# Fitting a minibinder to a Nocardiaceae exonuclease domain

We begin with an 80-residue minibinder that rests a helix and part of a sheet against its target, an exonuclease domain-containing protein from Nocardiaceae. All the structures and binding effects here are computed rather than measured, so they may be mistaken.

The target sequence: MSVDGFVFVDLETTGTRAAEHEILEIGFALYSVDLEPVERFEMLAVTTGTAVLIERVRNDPAYDFITRMHTKNGLFAELEKQLVTLGDNVPEDLSGYESEIVDILARWGVDESTPLCGCSHRMDREFLDRWLPKVEAMFSYRMIDARSFCEAGAILDAGRTAERLQLVDEYGTANHRVAEDIHYAANLLRVFHDRAPIPFGA

The starting design: LEVVVDTTIEVQGKTYRVVAMEYQRGADFVTIYFESGRKILGHPIVVTVKVDDETTDDEMNEAVLEKVEEYVYFNQPYLK

Predicted starting complex, target first:
């Protein structure tokens, strides 16, 4: 049965280019036709290379922004904790997680007609294509980019757009973690379509 | 409109001039205009900055600059 609603993605990464950078956190969420949360899937993308990757990122000035961001939002600390928790069960690469993600998305009804929702998620899609190509291939090439309404609004009516963004922020801000950022993207879509935002964690 | 921030920042080795103007007095947002960056910097980018009666000018300026740095960083692949 095809998706009845919206499927959101967010990835957290070590940078903005899939050819050079790696995925650190993966999130998908199913929302109803009324843009209400139905189910979430979130995971830390730890592999056997993650400890070395984090060390390289922390010690390289080119990654200063990423290091500050993922230190502030706790992602690096959670990745390190997950490496300890999984121990010898850590997969060699992300392909070790791919079938689980595919199975969840298939259960939600994702197929080639399903547009991928998100916020500025062309970048995320490039990372999926590089690192999780079976997951990327499940979706239509079409996208519902919540950020596009903000970009258009800034040109057409900056004041109204500011009011809408203020309203979204009152119900939860983006902090570069997949759960919070998906919630933010869904609330952007809601508010730009004259629906009230939903509190984070409801 | 009143200019509330006019300074420079460095993101990934490139220098940007940040000119931010308050769109609404007492509102939680500013419009940001970049001196250099995306080809579309001739139009505003709307970001929100949360303020209250205790927020100093320095705190507001820092929050604006953080939002701008974030925007610039994530638009790097498309800034040409």
């Amino acid at each position: 049965m095809s998706v009845d609603g919206f499927v959101f993605v967010d990835l957290e990464t070590t940078g903005t280019r899939a050819a050079e950078h790696e995925i650190l956190e993966i999130g998908f969420a199913l929302y109803s036709v009324d843009l209400e949360p139905v189910e979430r899937f979130e995971m830390l993308a730890v592999t056997t290379g993650t400890a070395v990757l984090i060390e390289r990122v922390r010690n390289d000035p080119a990654y200063d922004f990423i290091t500050r961001m993922h230190t502030k939002n706790g992602l690096f600390a959670e990745l390190e904790k997950q490496l300890v928790t999984l121990g010898d069960n850590v997969p060699e690469d992300l392909s070790g997680y791919e079938s689980e993600i595919v199975d969840i998305l298939a259960r939600w009804g994702v197929d080639e007609s399903t547009p991928l929702c998100g916020c500025s998620h062309r970048m995320d899609r490039e990372f999926l294509d590089r690192w999780l190509p079976k997951v990327e291939a499940m979706f239509s090439y079409r996208m519902i980019d919540a950020r596009s309404f903000c970009e258009a609004g800034a040109i057409l009516d900056a004041g109204r757009t500011a009011e809408r963004l203020q309203l979204v922020d009152e119900y939860g801000t983006a902090n570069h973690r997949v759960a919070e950022d998906i919630h933010y993207a869904a609330n952007l879509l809601r508010v730009f379509h004259d629906r009230a935002p939903i509190p984070f964690g409801a | 409109l009143e200019v509330v921030v006019d300074t420079t920042i460095e993101v990934q080795g490139k220098t940007y001039r940040v000119v931010a103007m308050e769109y609404q007095r007492g509102a939680d947002f500013v419009t940001i205009y970049f001196e250099s960056g995306r080809k579309i910097l001739g139009h505003p980018i709307v970001v929100t900055v949360k303020v209250d009666d205790e927020t100093t000018d320095d705190e507001m300026n820092e929050a604006v600059l953080e939002k701008v740095e974030e925007y610039v960083y994530f638009n790097q692949p498309y800034l040409k």

Along the binder's helix, E69, E70, Y73 and F74 gather around the target's F65, while P77 and Y78 reach the target's T16 and R122. On the sheet, the binder's V46 sits among the target's A154, A158, T161, A162 and L165, with binder residues Y23, F29 and T48 meeting the same helical stretch. From a loop, the binder's Q12 hydrogen-bonds to the backbone of the target's A62.

We compare each candidate with the best design so far, which we call the template.

## The helix and the sheet's rim

Our first candidate carries A27I, D28N and E70Y. Modelled in complex with the target, it is seemingly a far stronger binder. Y70 gives up the glutamate's hydrogen bond to the target's H176 but still lies against H176 and F65, both natural partners for an aromatic ring. I27 reaches the target's A162 and Q166, where alanine only grazed Q166, and N28 makes no lasting contact. We cannot divide the credit, and all three mutations enter the template.

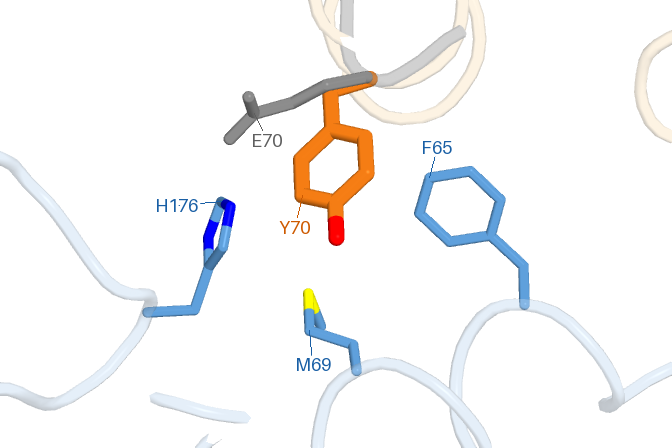
E70Y beside the target's F65, M69 and H176, with the old side chain gray, the new one orange and target residues blue. Throughout, dashed lines are the polar contacts of just the one model drawn; only those that persist from model to model count as bonds in the text.

Next come P44M and F74L, which our model suggests greatly hinder recognition of the target. In the template, P44 brushes the target's A154, and F74 lies against its T16, M69 and H176. The candidate has no reliable placement, so we can only guess whether the lost ring or a loosened loop is responsible.

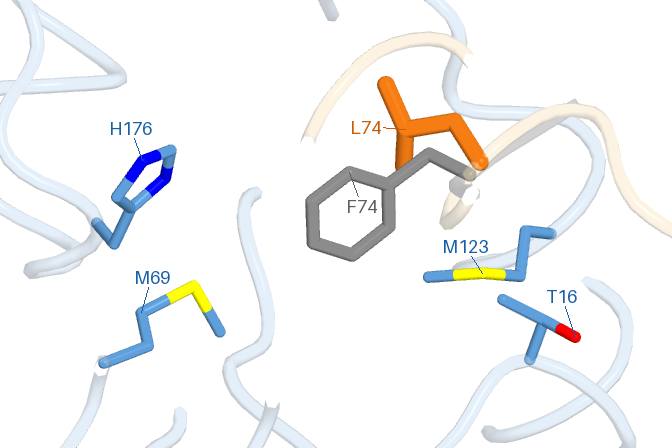
F74L with the target's T16, M69, M123 and H176.

Judged against the template, I27A, N75D and K80R together confer much weaker predicted binding. Of the three original residues, only I27 steadily touches the target, at A162 and Q166. But with no dependable pose for the candidate, we cannot blame any one mutation.

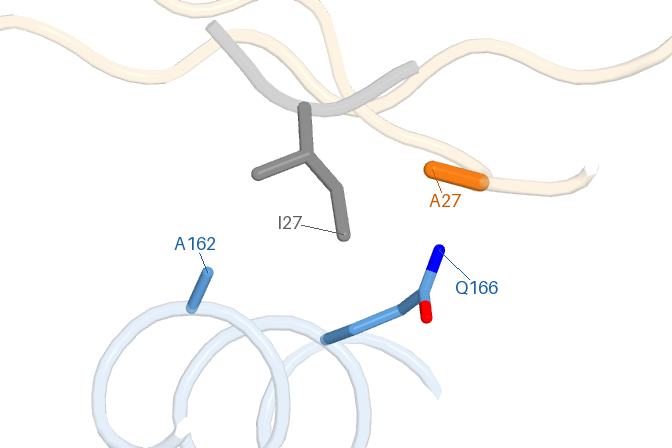
I27A near the target's A162 and Q166, with the variant laid onto the earlier design's pose.

## The loop facing the target's E151

The L41T variant, modelled with the target, appears to be a far weaker binder. Leucine only skims the target's E151, and threonine makes no regular contact. So small a change at the interface does not explain so large a loss.

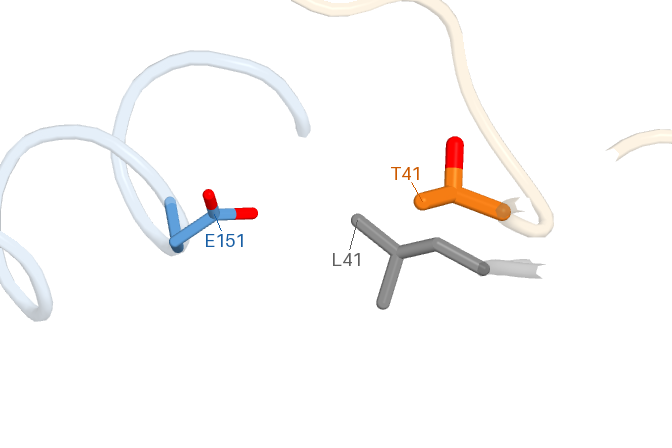
L41T beside the target's E151.

Our model suggests that T7V with H43R hinders recognition. Position 7 stays clear of the target either way. H43 hydrogen-bonds to the target's E151 and leans on I155, whereas arginine keeps only the I155 contact. The missing bond may be the cost, and notice that a positive charge near a glutamate does not guarantee a salt bridge.

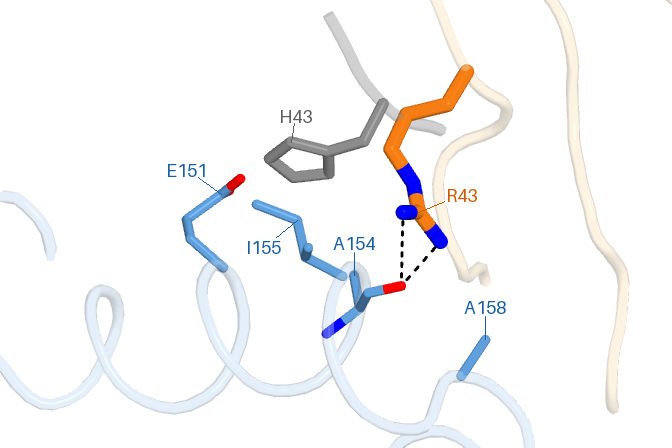
H43R with the target's E151, A154, I155 and A158.

## The strands and the helix face

Set against the template, Q24R with T48V is predicted to improve binding. Glutamine 24 had no regular partner, but arginine forms a salt bridge with the target's E163. Valine, close to threonine in shape but nonpolar, trades a hydrogen bond to the target's D169 for packing against L165 and Q166. Either could account for the gain, and we carry both forward.

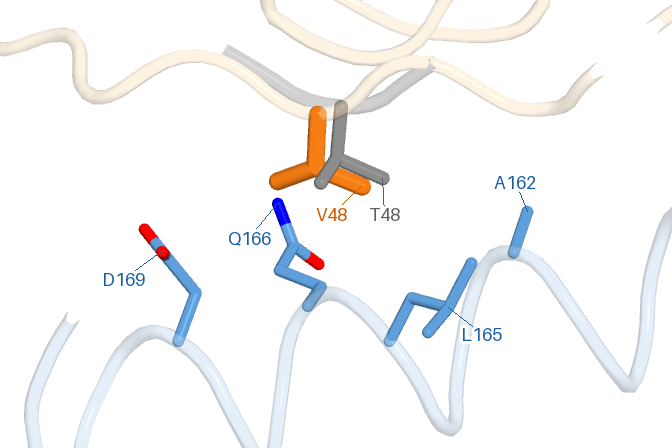
T48V with the target's A162, L165, Q166 and D169.

Now take R24Y with Y70L. In the modelled complex, this is seemingly a much weaker binder. It removes both the charge that pairs with the target's E163 and the ring lying against the target's F65, M69 and H176. No trustworthy pose emerges to tell us which matters more.

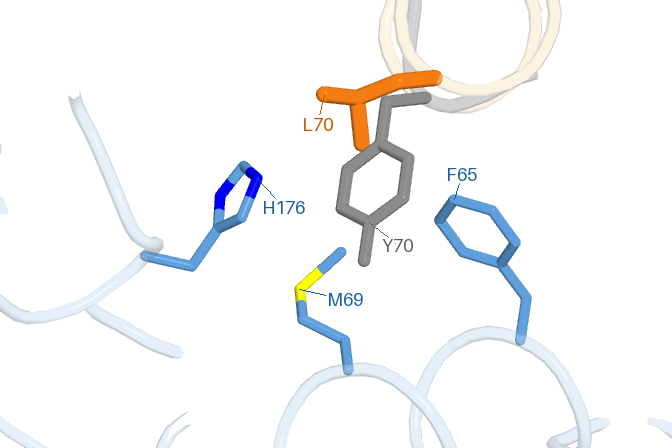
Y70L beside the target's F65, M69 and H176.

Our model suggests that P77V leaves recognition about the same. Proline touches the target's T16, while valine meets the neighbouring R17, and the binder's F74 loses touch with the target's T16 and F65. The interface seems to absorb this shuffle, and the template keeps its proline.

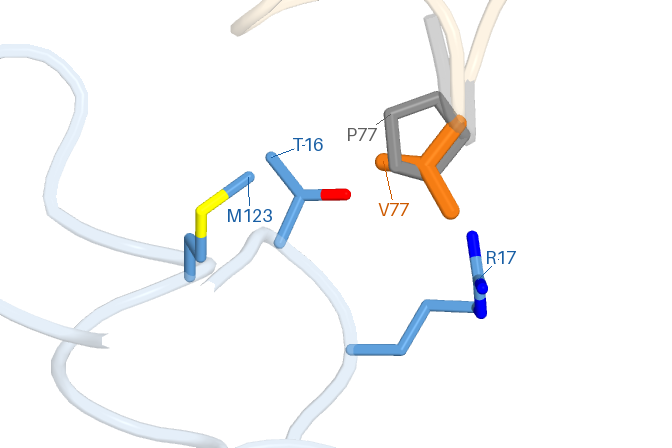
P77V with the target's T16, R17 and M123.

Compared with the template, E66I confers diminished predicted binding. The glutamate makes a salt bridge with the target's K72, and isoleucine offers no lasting contact in exchange. We can reasonably infer that this charge pair is useful.

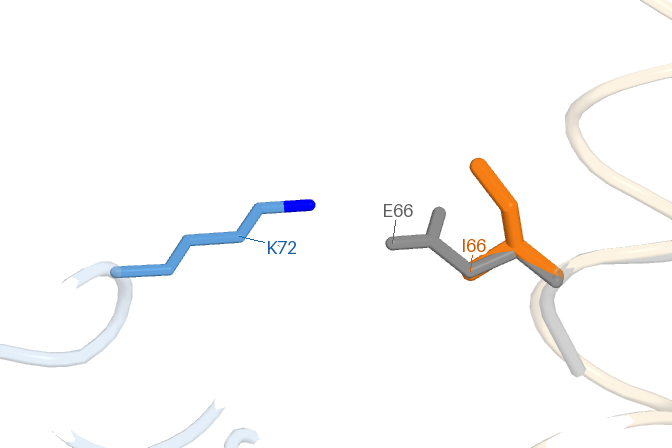
E66I beside the target's K72.

The candidate with Y73N and Y78E, as modelled, looks like a far weaker binder. Y73 normally covers the target's T16, F65 and I66, while Y78 lies along the target's R122 and M123 and hydrogen-bonds to E126. Smaller polar residues would probably bury less surface, and glutamate might repel E126, but we have no convincing pose to check.

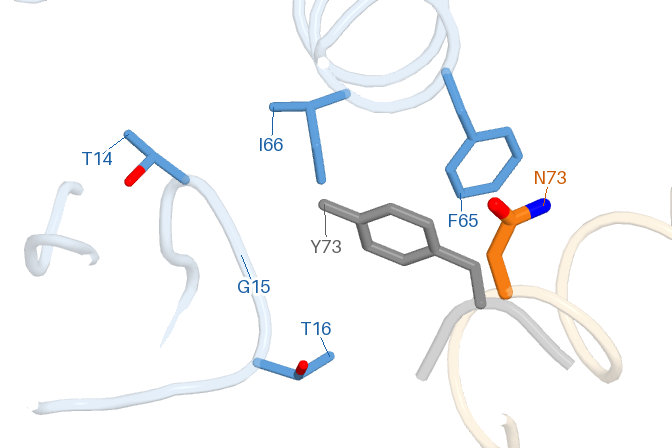
Y73N with the target's T14, G15, T16, F65 and I66.

What about Y70L alone? Our model suggests it has little effect on recognition. Leucine keeps the contact with the target's F65 but loses M69 and H176. The salt bridges from the binder's E66 and E69 also drop out, so they are not always essential. The earlier loss with R24Y and Y70L now points toward R24Y or the combination. Tyrosine stays in the template.

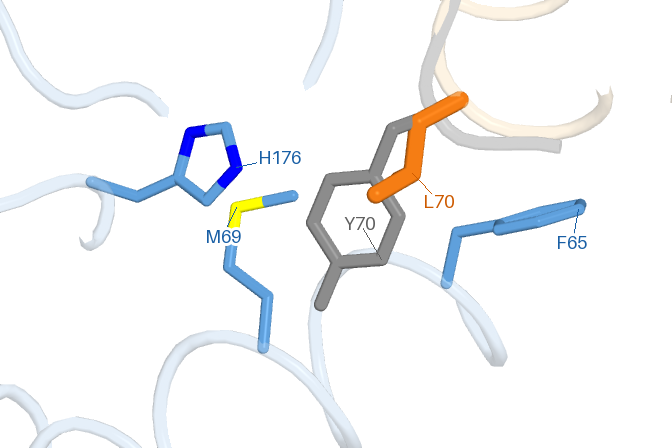
Y70L with the target's F65, M69 and H176.

## Around the target's Q166 and F65

Judged against the template, I27A alone confers improved predicted binding. Alanine only grazes the target's A162 and Q166, where isoleucine rested on both. Yet Q166 now gains hydrogen bonds from the binder's R24 and the backbone of R25, and the binder's V48 reaches A162. Perhaps the smaller side chain lets its neighbours settle in. The earlier candidate containing I27A had neither R24 nor V48 and carried two other mutations, which may explain the difference. Alanine returns to the template.

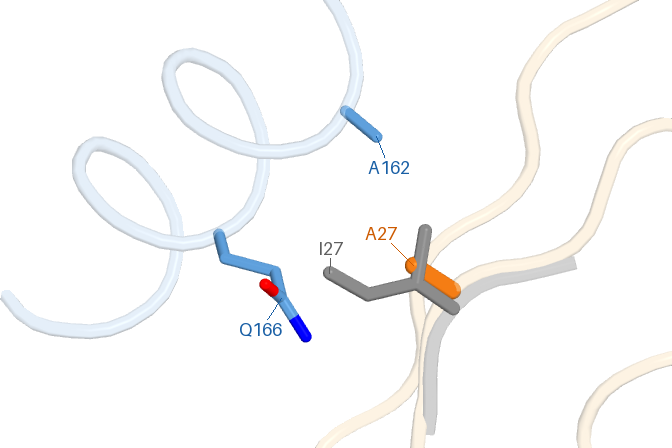
I27A beside the target's A162 and Q166.

The variant with R24L and F74W, modelled with the target, is seemingly no different as a binder. Leucine gives up arginine's bonds to the target's E163 and Q166. Tryptophan keeps the target's T16 and M69, leaves H176, and spreads onto G15, F65, I66 and M123. A gain may be cancelling a loss, but we cannot separate them, and neither mutation is kept.

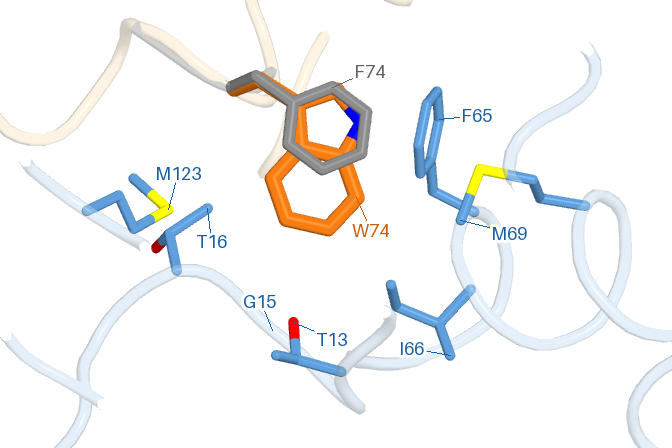
F74W with the target's T13, G15, T16, F65, I66, M69 and M123.

Our model suggests that Y23H severely hinders recognition. Tyrosine lies over the target's G159 and A162, small residues that leave room for a broad ring. Histidine holds no steady contact, and the binder's hydrogen bonds to the target's Q166 and A62 disappear. The tyrosine may therefore help seat the whole binder.

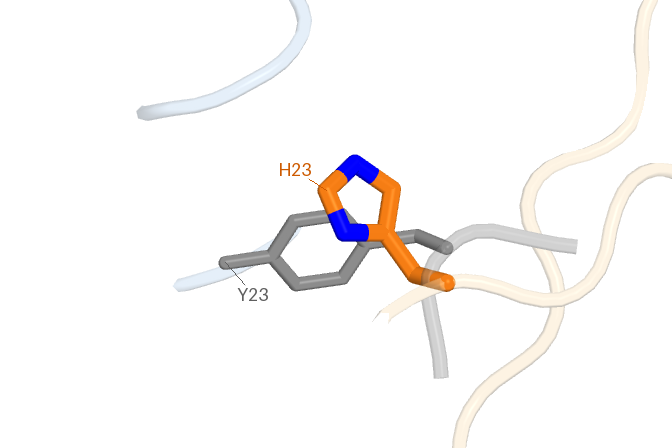
Y23H, with the old binder laid onto the new pose and no target residue close enough to draw.

Relative to the template, V46L is expected to diminish binding. Valine nestles among the target's A154, A158, T161, A162 and L165. Leucine, though larger, loses A158 and L165, and the binder's V48 parts from A162. Both side chains are hydrophobic, so shape, or valine's preference for strands, is the likely explanation.

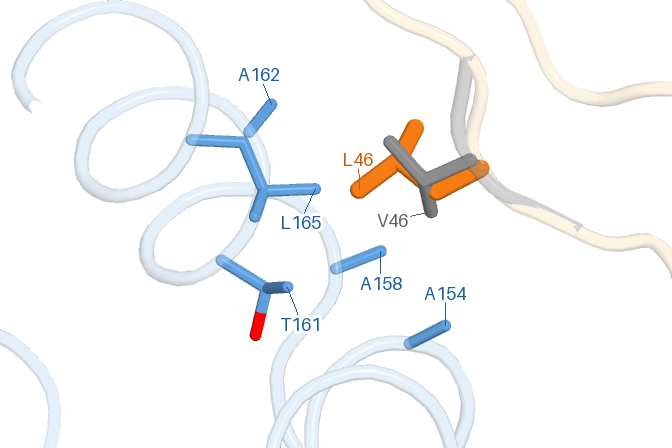
V46L among the target's A154, A158, T161, A162 and L165.

With F34D, V51A and F74Y, the modelled candidate seems to bind about as well as the template. Positions 34 and 51 have no regular target contact before or after. Tyrosine 74 keeps the target's T16 and M69 and exchanges H176 for M123, suggesting room for a different aromatic ring. The template is unchanged.

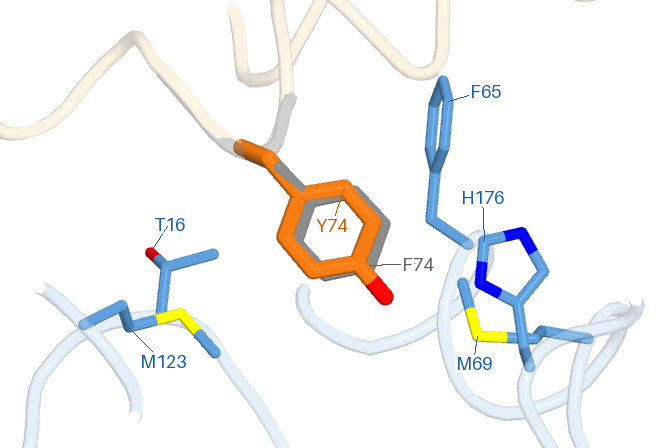
F74Y with the target's T16, F65, M69, M123 and H176.

Our model suggests that E69D greatly hinders recognition. Like glutamate, aspartate touches the target's F65 and pairs with R68. Farther away, however, the binder's Q12 loses its hydrogen bond, and its Y23 leaves the target's G159 and A162. Holding the same salt bridge with a shorter side chain may pull the binder out of position.

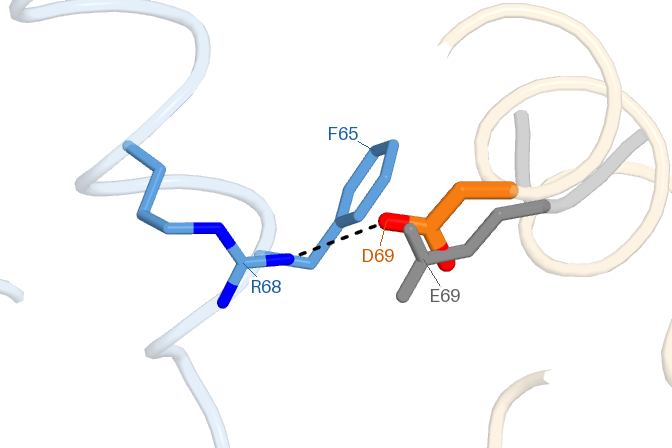
E69D beside the target's F65 and R68.

## The whole interface

The best design is the template reached with I27A alone. It differs from the start by Q24R, D28N, T48V and E70Y, and it is predicted to bind far better, with a confidently modelled interface.

Its sequence: LEVVVDTTIEVQGKTYRVVAMEYRRGANFVTIYFESGRKILGHPIVVVVKVDDETTDDEMNEAVLEKVEYYVYFNQPYLK

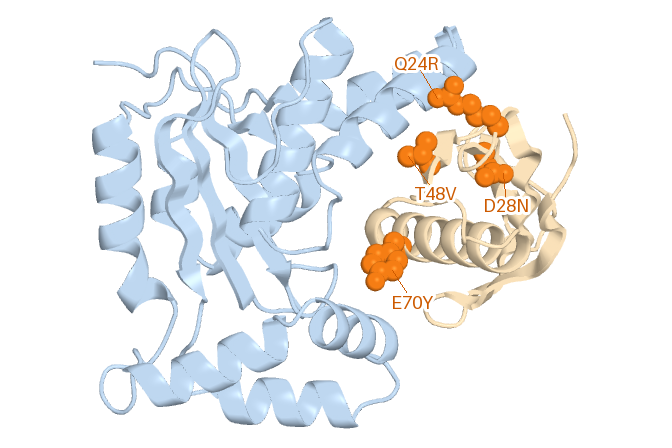
The whole final complex, with the target pale blue, the binder pale orange and side chains that differ from the start as orange spheres.

So what does this target want? On the binder's sheet, the predictions favor tyrosine at 23 and a compact valine at 46, against the small residues around the target's A162. They also favor arginine at 24, facing the target's E163, together with valine at 48. With that pair present, alanine suits position 27 better than isoleucine.

On the binder's helix, they favor glutamates at 66 and 69, facing the target's K72 and R68, and a largely aromatic surface over the target's T16, F65 and M69. Position 70 accepts tyrosine or leucine, 77 accepts proline or valine, and 74 appears to tolerate phenylalanine, tyrosine or tryptophan. The tyrosines at 73 and 78, tested only together, look worth keeping.

The predictions argue against shortening E69, lengthening V46, making position 66 hydrophobic, or swapping interface tyrosines for smaller polar residues. They also favor leaving the binder's L41 and H43 alone, however modest those loop contacts look.